Engineer: The target is a glutaredoxin domain-containing protein, with this sequence: MDVVIYSRRDCLETAVMRDYLTRMGVDFRELAVDGDAGARLAWEDLDGQVTPLLVIDQRRIVRGLDLTRLDQIFGFIGC

The starting design is an 81-residue minibinder: SAREEYKRTLRVIIRILAHEGSGREAIALARRMLDRADEGVDEEEFERLRSLILSSGSMFAEVLARHLTKAYEEAKRELAQ

Computed backbone of the complex, before any changes:
Amino acid sequence: MDVVIYSRRDCLETAVMRDYLTRMGVDFRELAVDGDAGARLAWEDLDGQVTPLLVIDQRRIVRGLDLTRLDQIFGFIGC
Amino acid sequence: SAREEYKRTLRVIIRILAHEGSGREAIALARRMLDRADEGVDEEEFERLRSLILSSGSMFAEVLARHLTKAYEEAKRELAQ
Repeated sequence: MDVVIYSRRDCLETAVMRDYLTRMGVDFRELAVDGDAGARLAWEDLDGQVTPLLVIDQRRIVRGLDLTRLDQIFGFIGC
Repeated sequence: SAREEYKRTLRVIIRILAHEGSGREAIALARRMLDRADEGVDEEEFERLRSLILSSGSMFAEVLARHLTKAYEEAKRELAQ
């Protein structure tokens, strides 16, 4: 599973996304749209209007901190 | 503006706690604080909300409290000018 977060510094929703993925045991890469021109262009190509923007396996996109969608994708592991 | 960031922070806190089904008292207080944010910020309300978040059982309690504190302090500084 290939997981990429397009992020911005000092973004609460990004910080929550990191915590969510870490607790679910999901490895991810982060591309800072406010610190890397390549990341900014890629994010704009994805019609990036918000951060965080999550891309899974270069195909599935989650826009913003959509906890309901994240629960559907990663689910509850355990019980 | 720092005040707009503070209001956005309160909205995110409400959304996350509501999704988790936790922190009912924290949500109620945050909504009241959001309603009054254009009139100013109140240190007693901030400290109360921070405490309620930390005791809420939310899996994000620490990150929410940290960002609330930063947003509150920046809003307070802006209003003092």

Where does it sit on the target?

Analyst: On a mostly helical surface, where the target's L12, A15, V16, Y20, L65 and L67 offer nonpolar contact among the charged D10, E13, D19, R23 and D71. The binder meets it with helix 1, helix 4 and a loop. All structures here are computed, and each mutation's effect is inferred from the predicted interface rather than measured.

Engineer: Each step mutates the best design so far, the parent. What does R15→E do in binder helix 1?

Analyst: It gives a large predicted loss. R15 forms a salt bridge with the target's E13, whereas glutamate finds no lasting partner. Reversing the charge near an acidic residue is the likely cost. The binder's R8 now pairs with E13, but that does not make up for it.

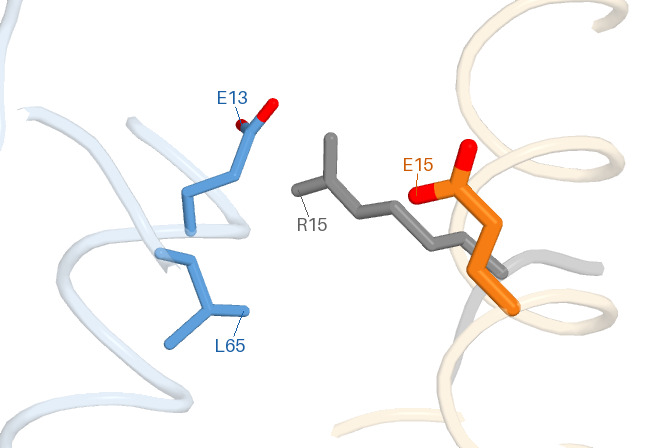
R15→E with target E13 and L65; in close-ups, the old side chain is gray, the new one orange and target residues blue. Each close-up shows one of several predicted models, with close polar atoms joined by dashes; the text follows the consensus of the predictions, so the two can differ.

Engineer: And an uncharged residue there, R15→L?

Analyst: Predicted binding is reduced, though less severely. Leucine gives up the salt bridge and only grazes the target's L65 and L67. Together, the two steps suggest that losing the positive charge is costly and reversing it costs more. R15 stays.

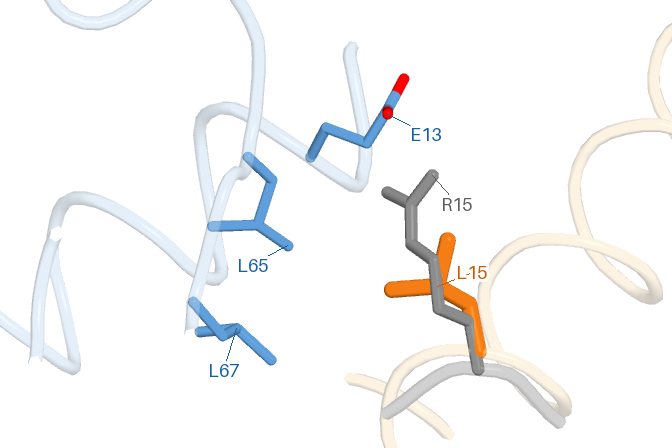
R15→L with target E13, L65 and L67.

Engineer: What about T9→N, earlier in helix 1?

Analyst: That is computed to be favorable. Threonine hardly reaches the target's L12, while asparagine rests against it. Even a polar side chain can supply close contact, and asparagine's longer reach may be what helps. N9 is carried forward.

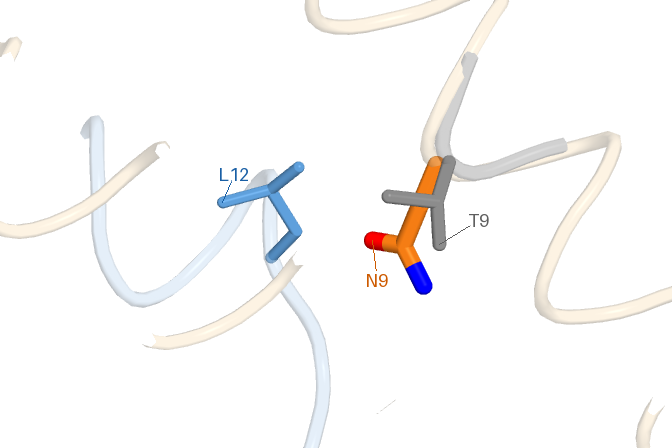
T9→N beside target L12.

Engineer: How does V63→T fare in helix 4?

Analyst: It brings a predicted gain. Threonine has nearly valine's shape, with a hydroxyl replacing one methyl group. It keeps the contact with the target's A15 and adds a hydrogen bond to the target's D19, which plausibly suits this border between nonpolar and charged surface. The parent now carries N9 and T63.

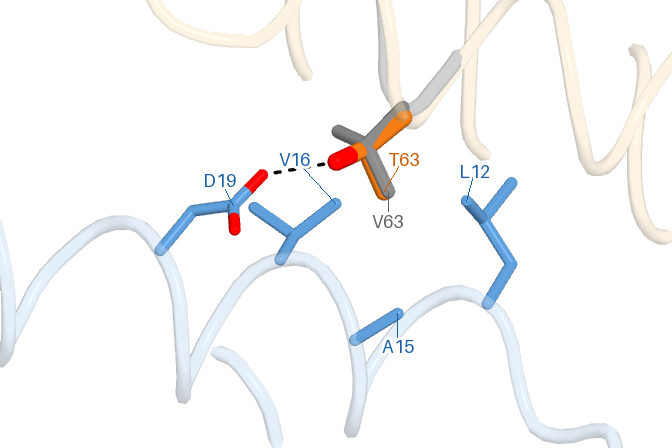
V63→T with target L12, A15, V16 and D19.

Engineer: What happens with E43→R in helix 3?

Analyst: Predicted binding is essentially unchanged. Neither side chain keeps up a contact with the target, so this charge reversal has no direct interaction to make or break. The parent keeps E43.

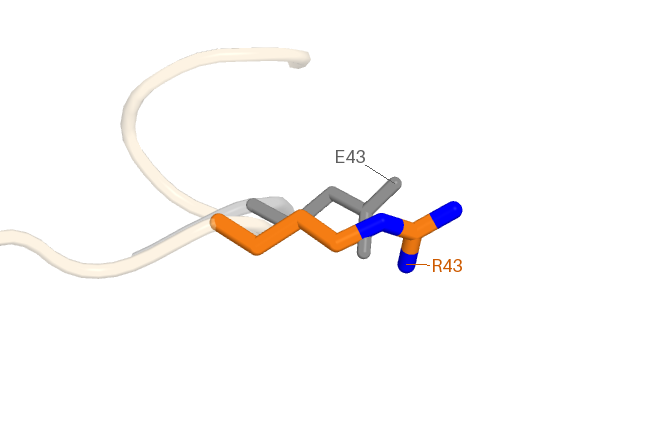
E43→R, with no target residue near enough to draw.

Engineer: And V12→T, back in helix 1?

Analyst: It is predicted to be neutral. Valine lies against the target's L12 and E13, and threonine retains only the L12 contact. The similar shape seems sufficient, but the hydroxyl gains no hydrogen bond to the target as it does at binder position 63. V12 remains.

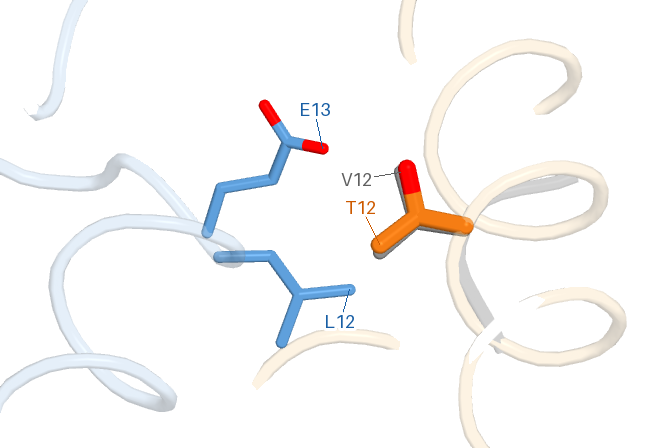
V12→T with target L12 and E13.

Engineer: What does A18→R do on the same helix?

Analyst: There is no clear predicted gain or loss. Alanine has no stable contact with the target, and the much longer arginine finds none either. Being next to an interface residue in sequence does not ensure a partner. The mutation is left out.

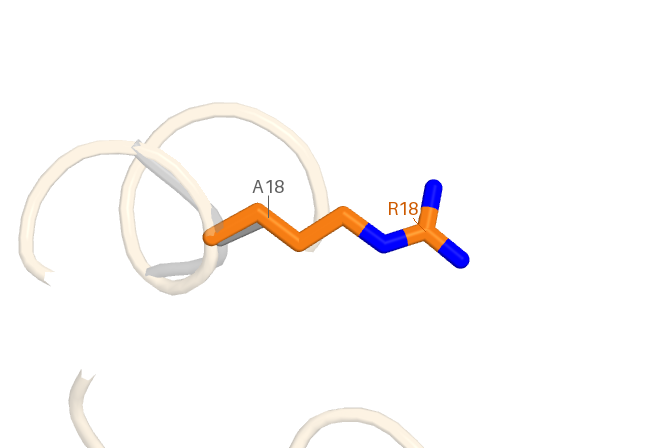
A18→R, with no target residue close enough to show.

Engineer: How about E45→R in helix 3?

Analyst: This step is computed to be neutral. As at binder position 43, neither glutamate nor arginine engages the target, so extra positive charge on this helix appears to offer nothing. The parent is retained.

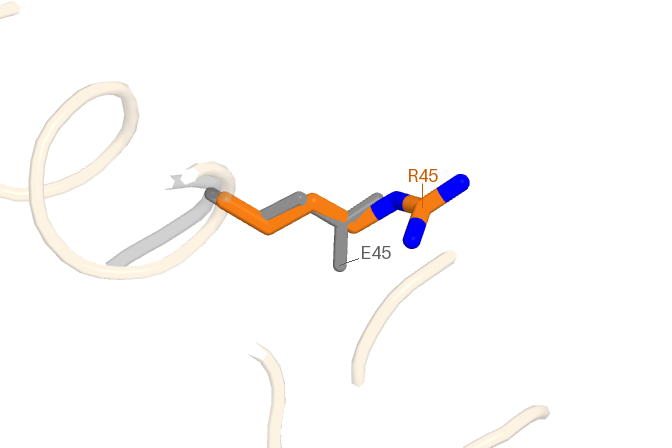
E45→R, with no target residue within drawing range.

Engineer: In the binder's loop, what comes of M59→Q?

Analyst: Predicted binding stays about the same. Both residues lie against the target's R23 and hydrogen-bond to it through their backbone. That bond needs no particular side chain, and glutamine is close to methionine in length, which may explain the tolerance. M59 is kept.

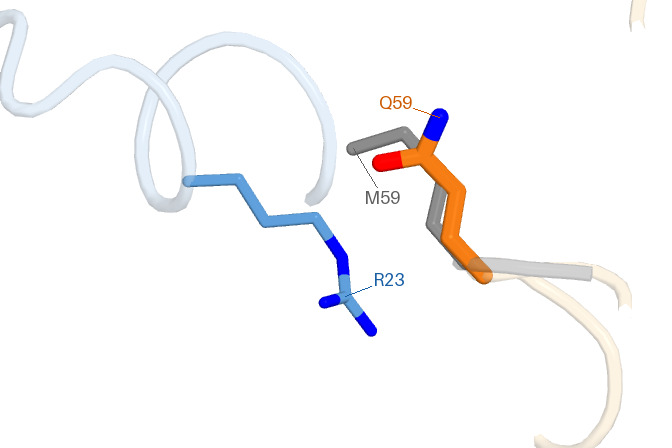
M59→Q beside target R23.

Engineer: And its neighbor, F60→E?

Analyst: That is predicted to be deleterious. Phenylalanine sits against the target's V16, D19 and Y20. Glutamate keeps the first two contacts but loses Y20 and puts a negative charge close to D19. It gains a salt bridge with the target's R23, while the binder's M59 loses its backbone bond to that residue. The new pairing apparently cannot offset the lost ring contact and the repulsion, so F60 stays.

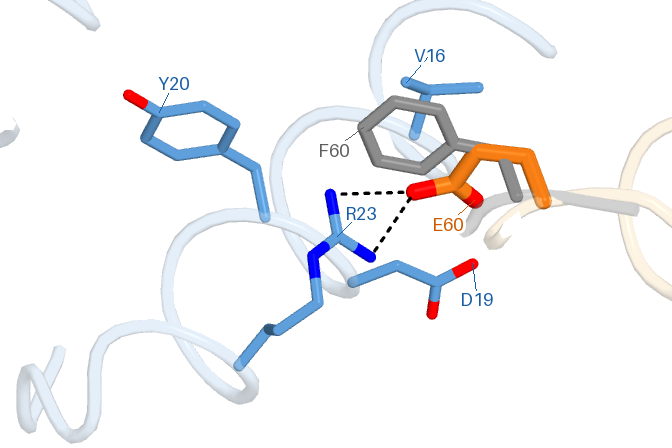
F60→E with target V16, D19, Y20 and R23.

Engineer: What is the result of H19→N in helix 1?

Analyst: A predicted loss. Histidine does two jobs, leaning on the target's L67 and hydrogen-bonding to its D71. Asparagine can form hydrogen bonds too, but seems too short here: the bond disappears and L67 is only brushed. H19 is retained.

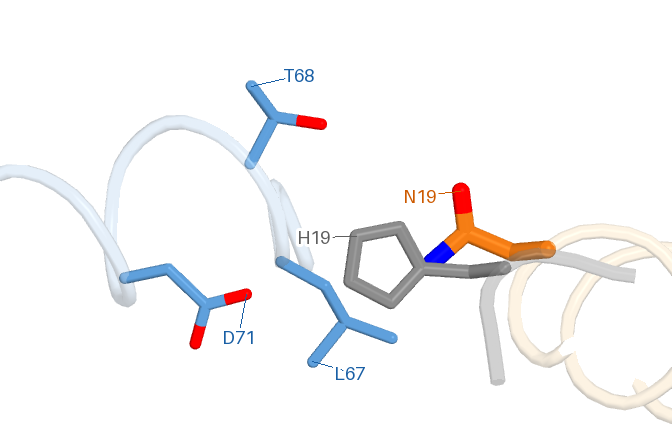
H19→N with target L67, T68 and D71.

Engineer: And H19→M?

Analyst: It is also computed to be unfavorable. Methionine preserves the contact with the target's L67, and the binder's F60 now meets that leucine too, but the bond to the target's D71 is gone. Both replacements lack this bond, which suggests that nonpolar contact alone cannot stand in for histidine. The parent stands.

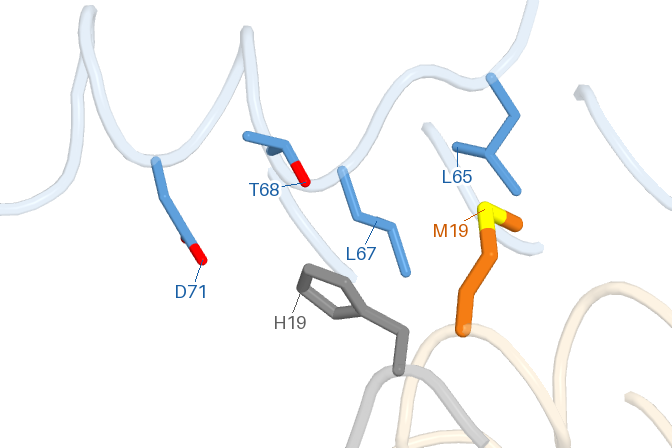
H19→M with target L65, L67, T68 and D71.

Engineer: Returning to the loop, what does M59→W do?

Analyst: The mutation is predicted to be neutral. Tryptophan spreads over the target's R23, M24 and I77, but lacks methionine's backbone bond to R23. The changes may cancel, or this position may simply matter little, which would also fit the glutamate-free amide swap, M59→Q. It is not carried forward.

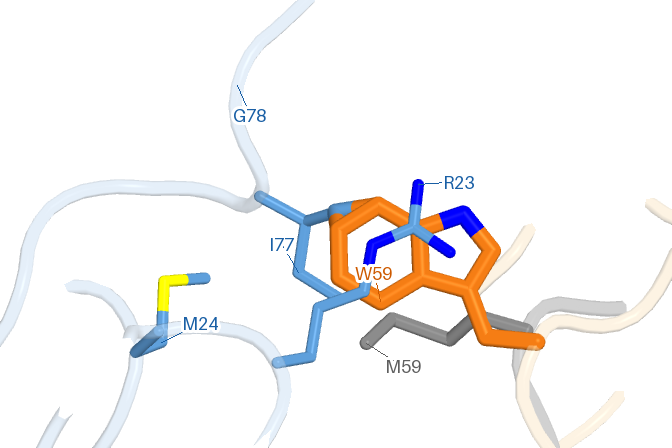
M59→W with target R23, M24, I77 and G78.

Engineer: What about F60→L in that loop?

Analyst: Predicted binding is sharply reduced. Leucine still meets the target's V16 and D19 but, like glutamate, loses Y20. Being hydrophobic is evidently not enough, and the reach and flat face of phenylalanine's ring may matter. The parent keeps F60.

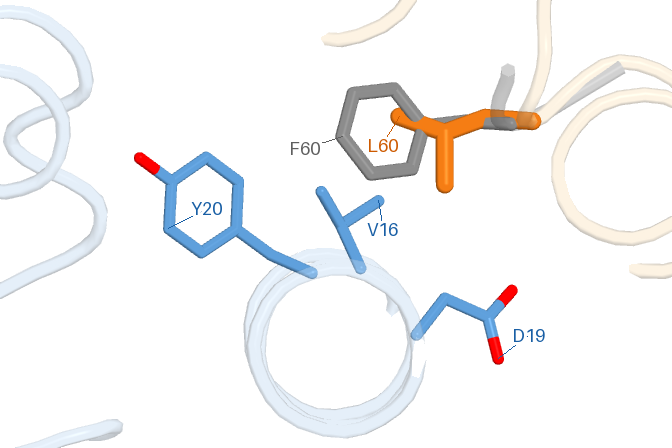
F60→L with target V16, D19 and Y20.

Engineer: How does I13→W fare in helix 1?

Analyst: It is computed to be strongly unfavorable. Either residue only skims the target's L12. The binder's M59 loses its backbone bond to the target's R23, but M59→W does so without penalty, so the contacts do not explain a loss this large. The bulky ring might disturb the binder's own packing. I13 stays.

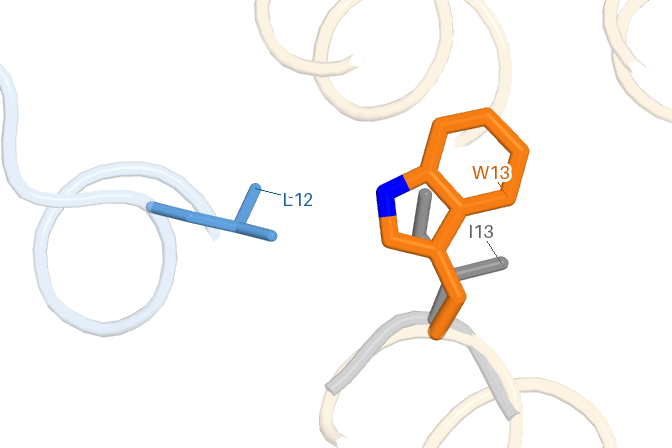
I13→W beside target L12.

Engineer: And F60→W in the loop?

Analyst: That gives a large predicted loss. Tryptophan touches the target's V16, D19 and Y20 just as phenylalanine does, so the contacts offer no explanation. With glutamate and leucine also unfavorable, one inference is that this spot needs phenylalanine's particular size and shape. F60 remains.

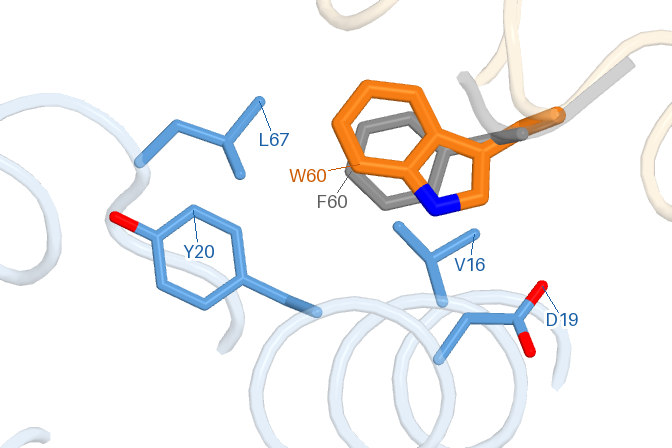
F60→W with target V16, D19, Y20 and L67.

Engineer: What does N9→A do in helix 1?

Analyst: It is predicted to be deleterious. Asparagine's contact with the target's L12 dwindles to a faint touch, much as with the original threonine. That supports the idea that reaching L12 is what counts here, and N9 is kept.

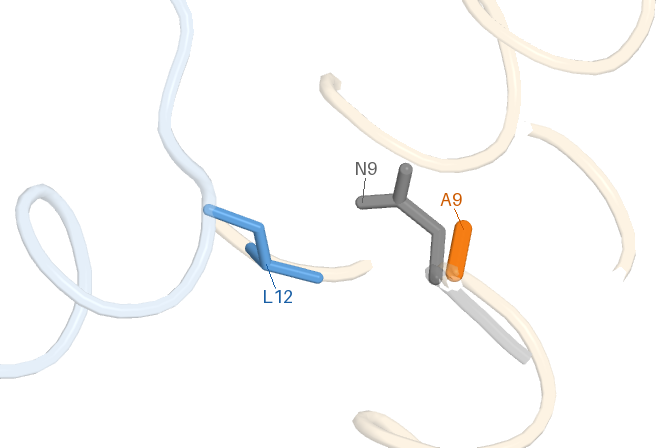
N9→A beside target L12.

Engineer: Which design is best overall?

Analyst: The one carrying T9→N and V63→T. Its predicted binding is improved over the start, and its interface is modelled with confidence. Its sequence is: SAREEYKRNLRVIIRILAHEGSGREAIALARRMLDRADEGVDEEEFERLRSLILSSGSMFAETLARHLTKAYEEAKRELAQ

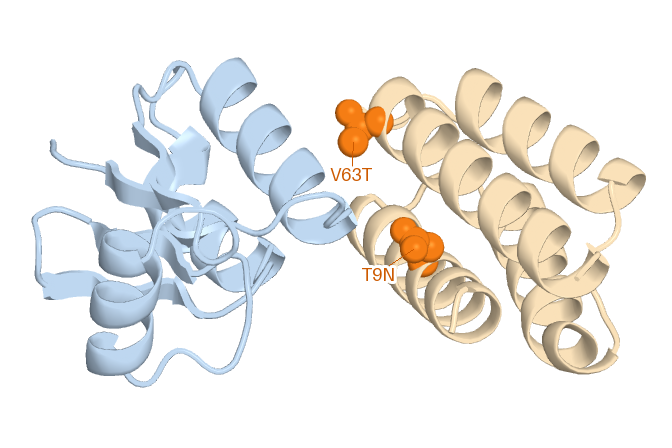
The whole final complex, with the target pale blue, the binder pale orange and the side chains from T9→N and V63→T as orange spheres.

Engineer: So what does this target want from a binder?

Analyst: The predictions favor a closely fitted nonpolar patch with specific polar partners around it. On the binder, that means phenylalanine at 60 against the target's V16, D19 and Y20, a positive arginine at 15 for the target's E13, and histidine at 19 to reach both L67 and D71. They also favor asparagine at 9 against the target's L12, and threonine at 63, which touches the target's A15 while bonding to D19.

The binder's V12, L64 and H67 also gather around the target's L12, its I16 covers the target's V16 and L65, and its K70 pairs with the target's D10. Of these binder residues, only V12 is varied, and it tolerates threonine. Binder positions 18, 43, 45 and 59 accept the mutations tried, with no predicted benefit.

The predictions argue against removing or reversing the charge at binder position 15, giving up the hydrogen bond at 19, shrinking 9 to alanine, putting a bulky ring at 13, or replacing F60 with a smaller, larger or acidic side chain.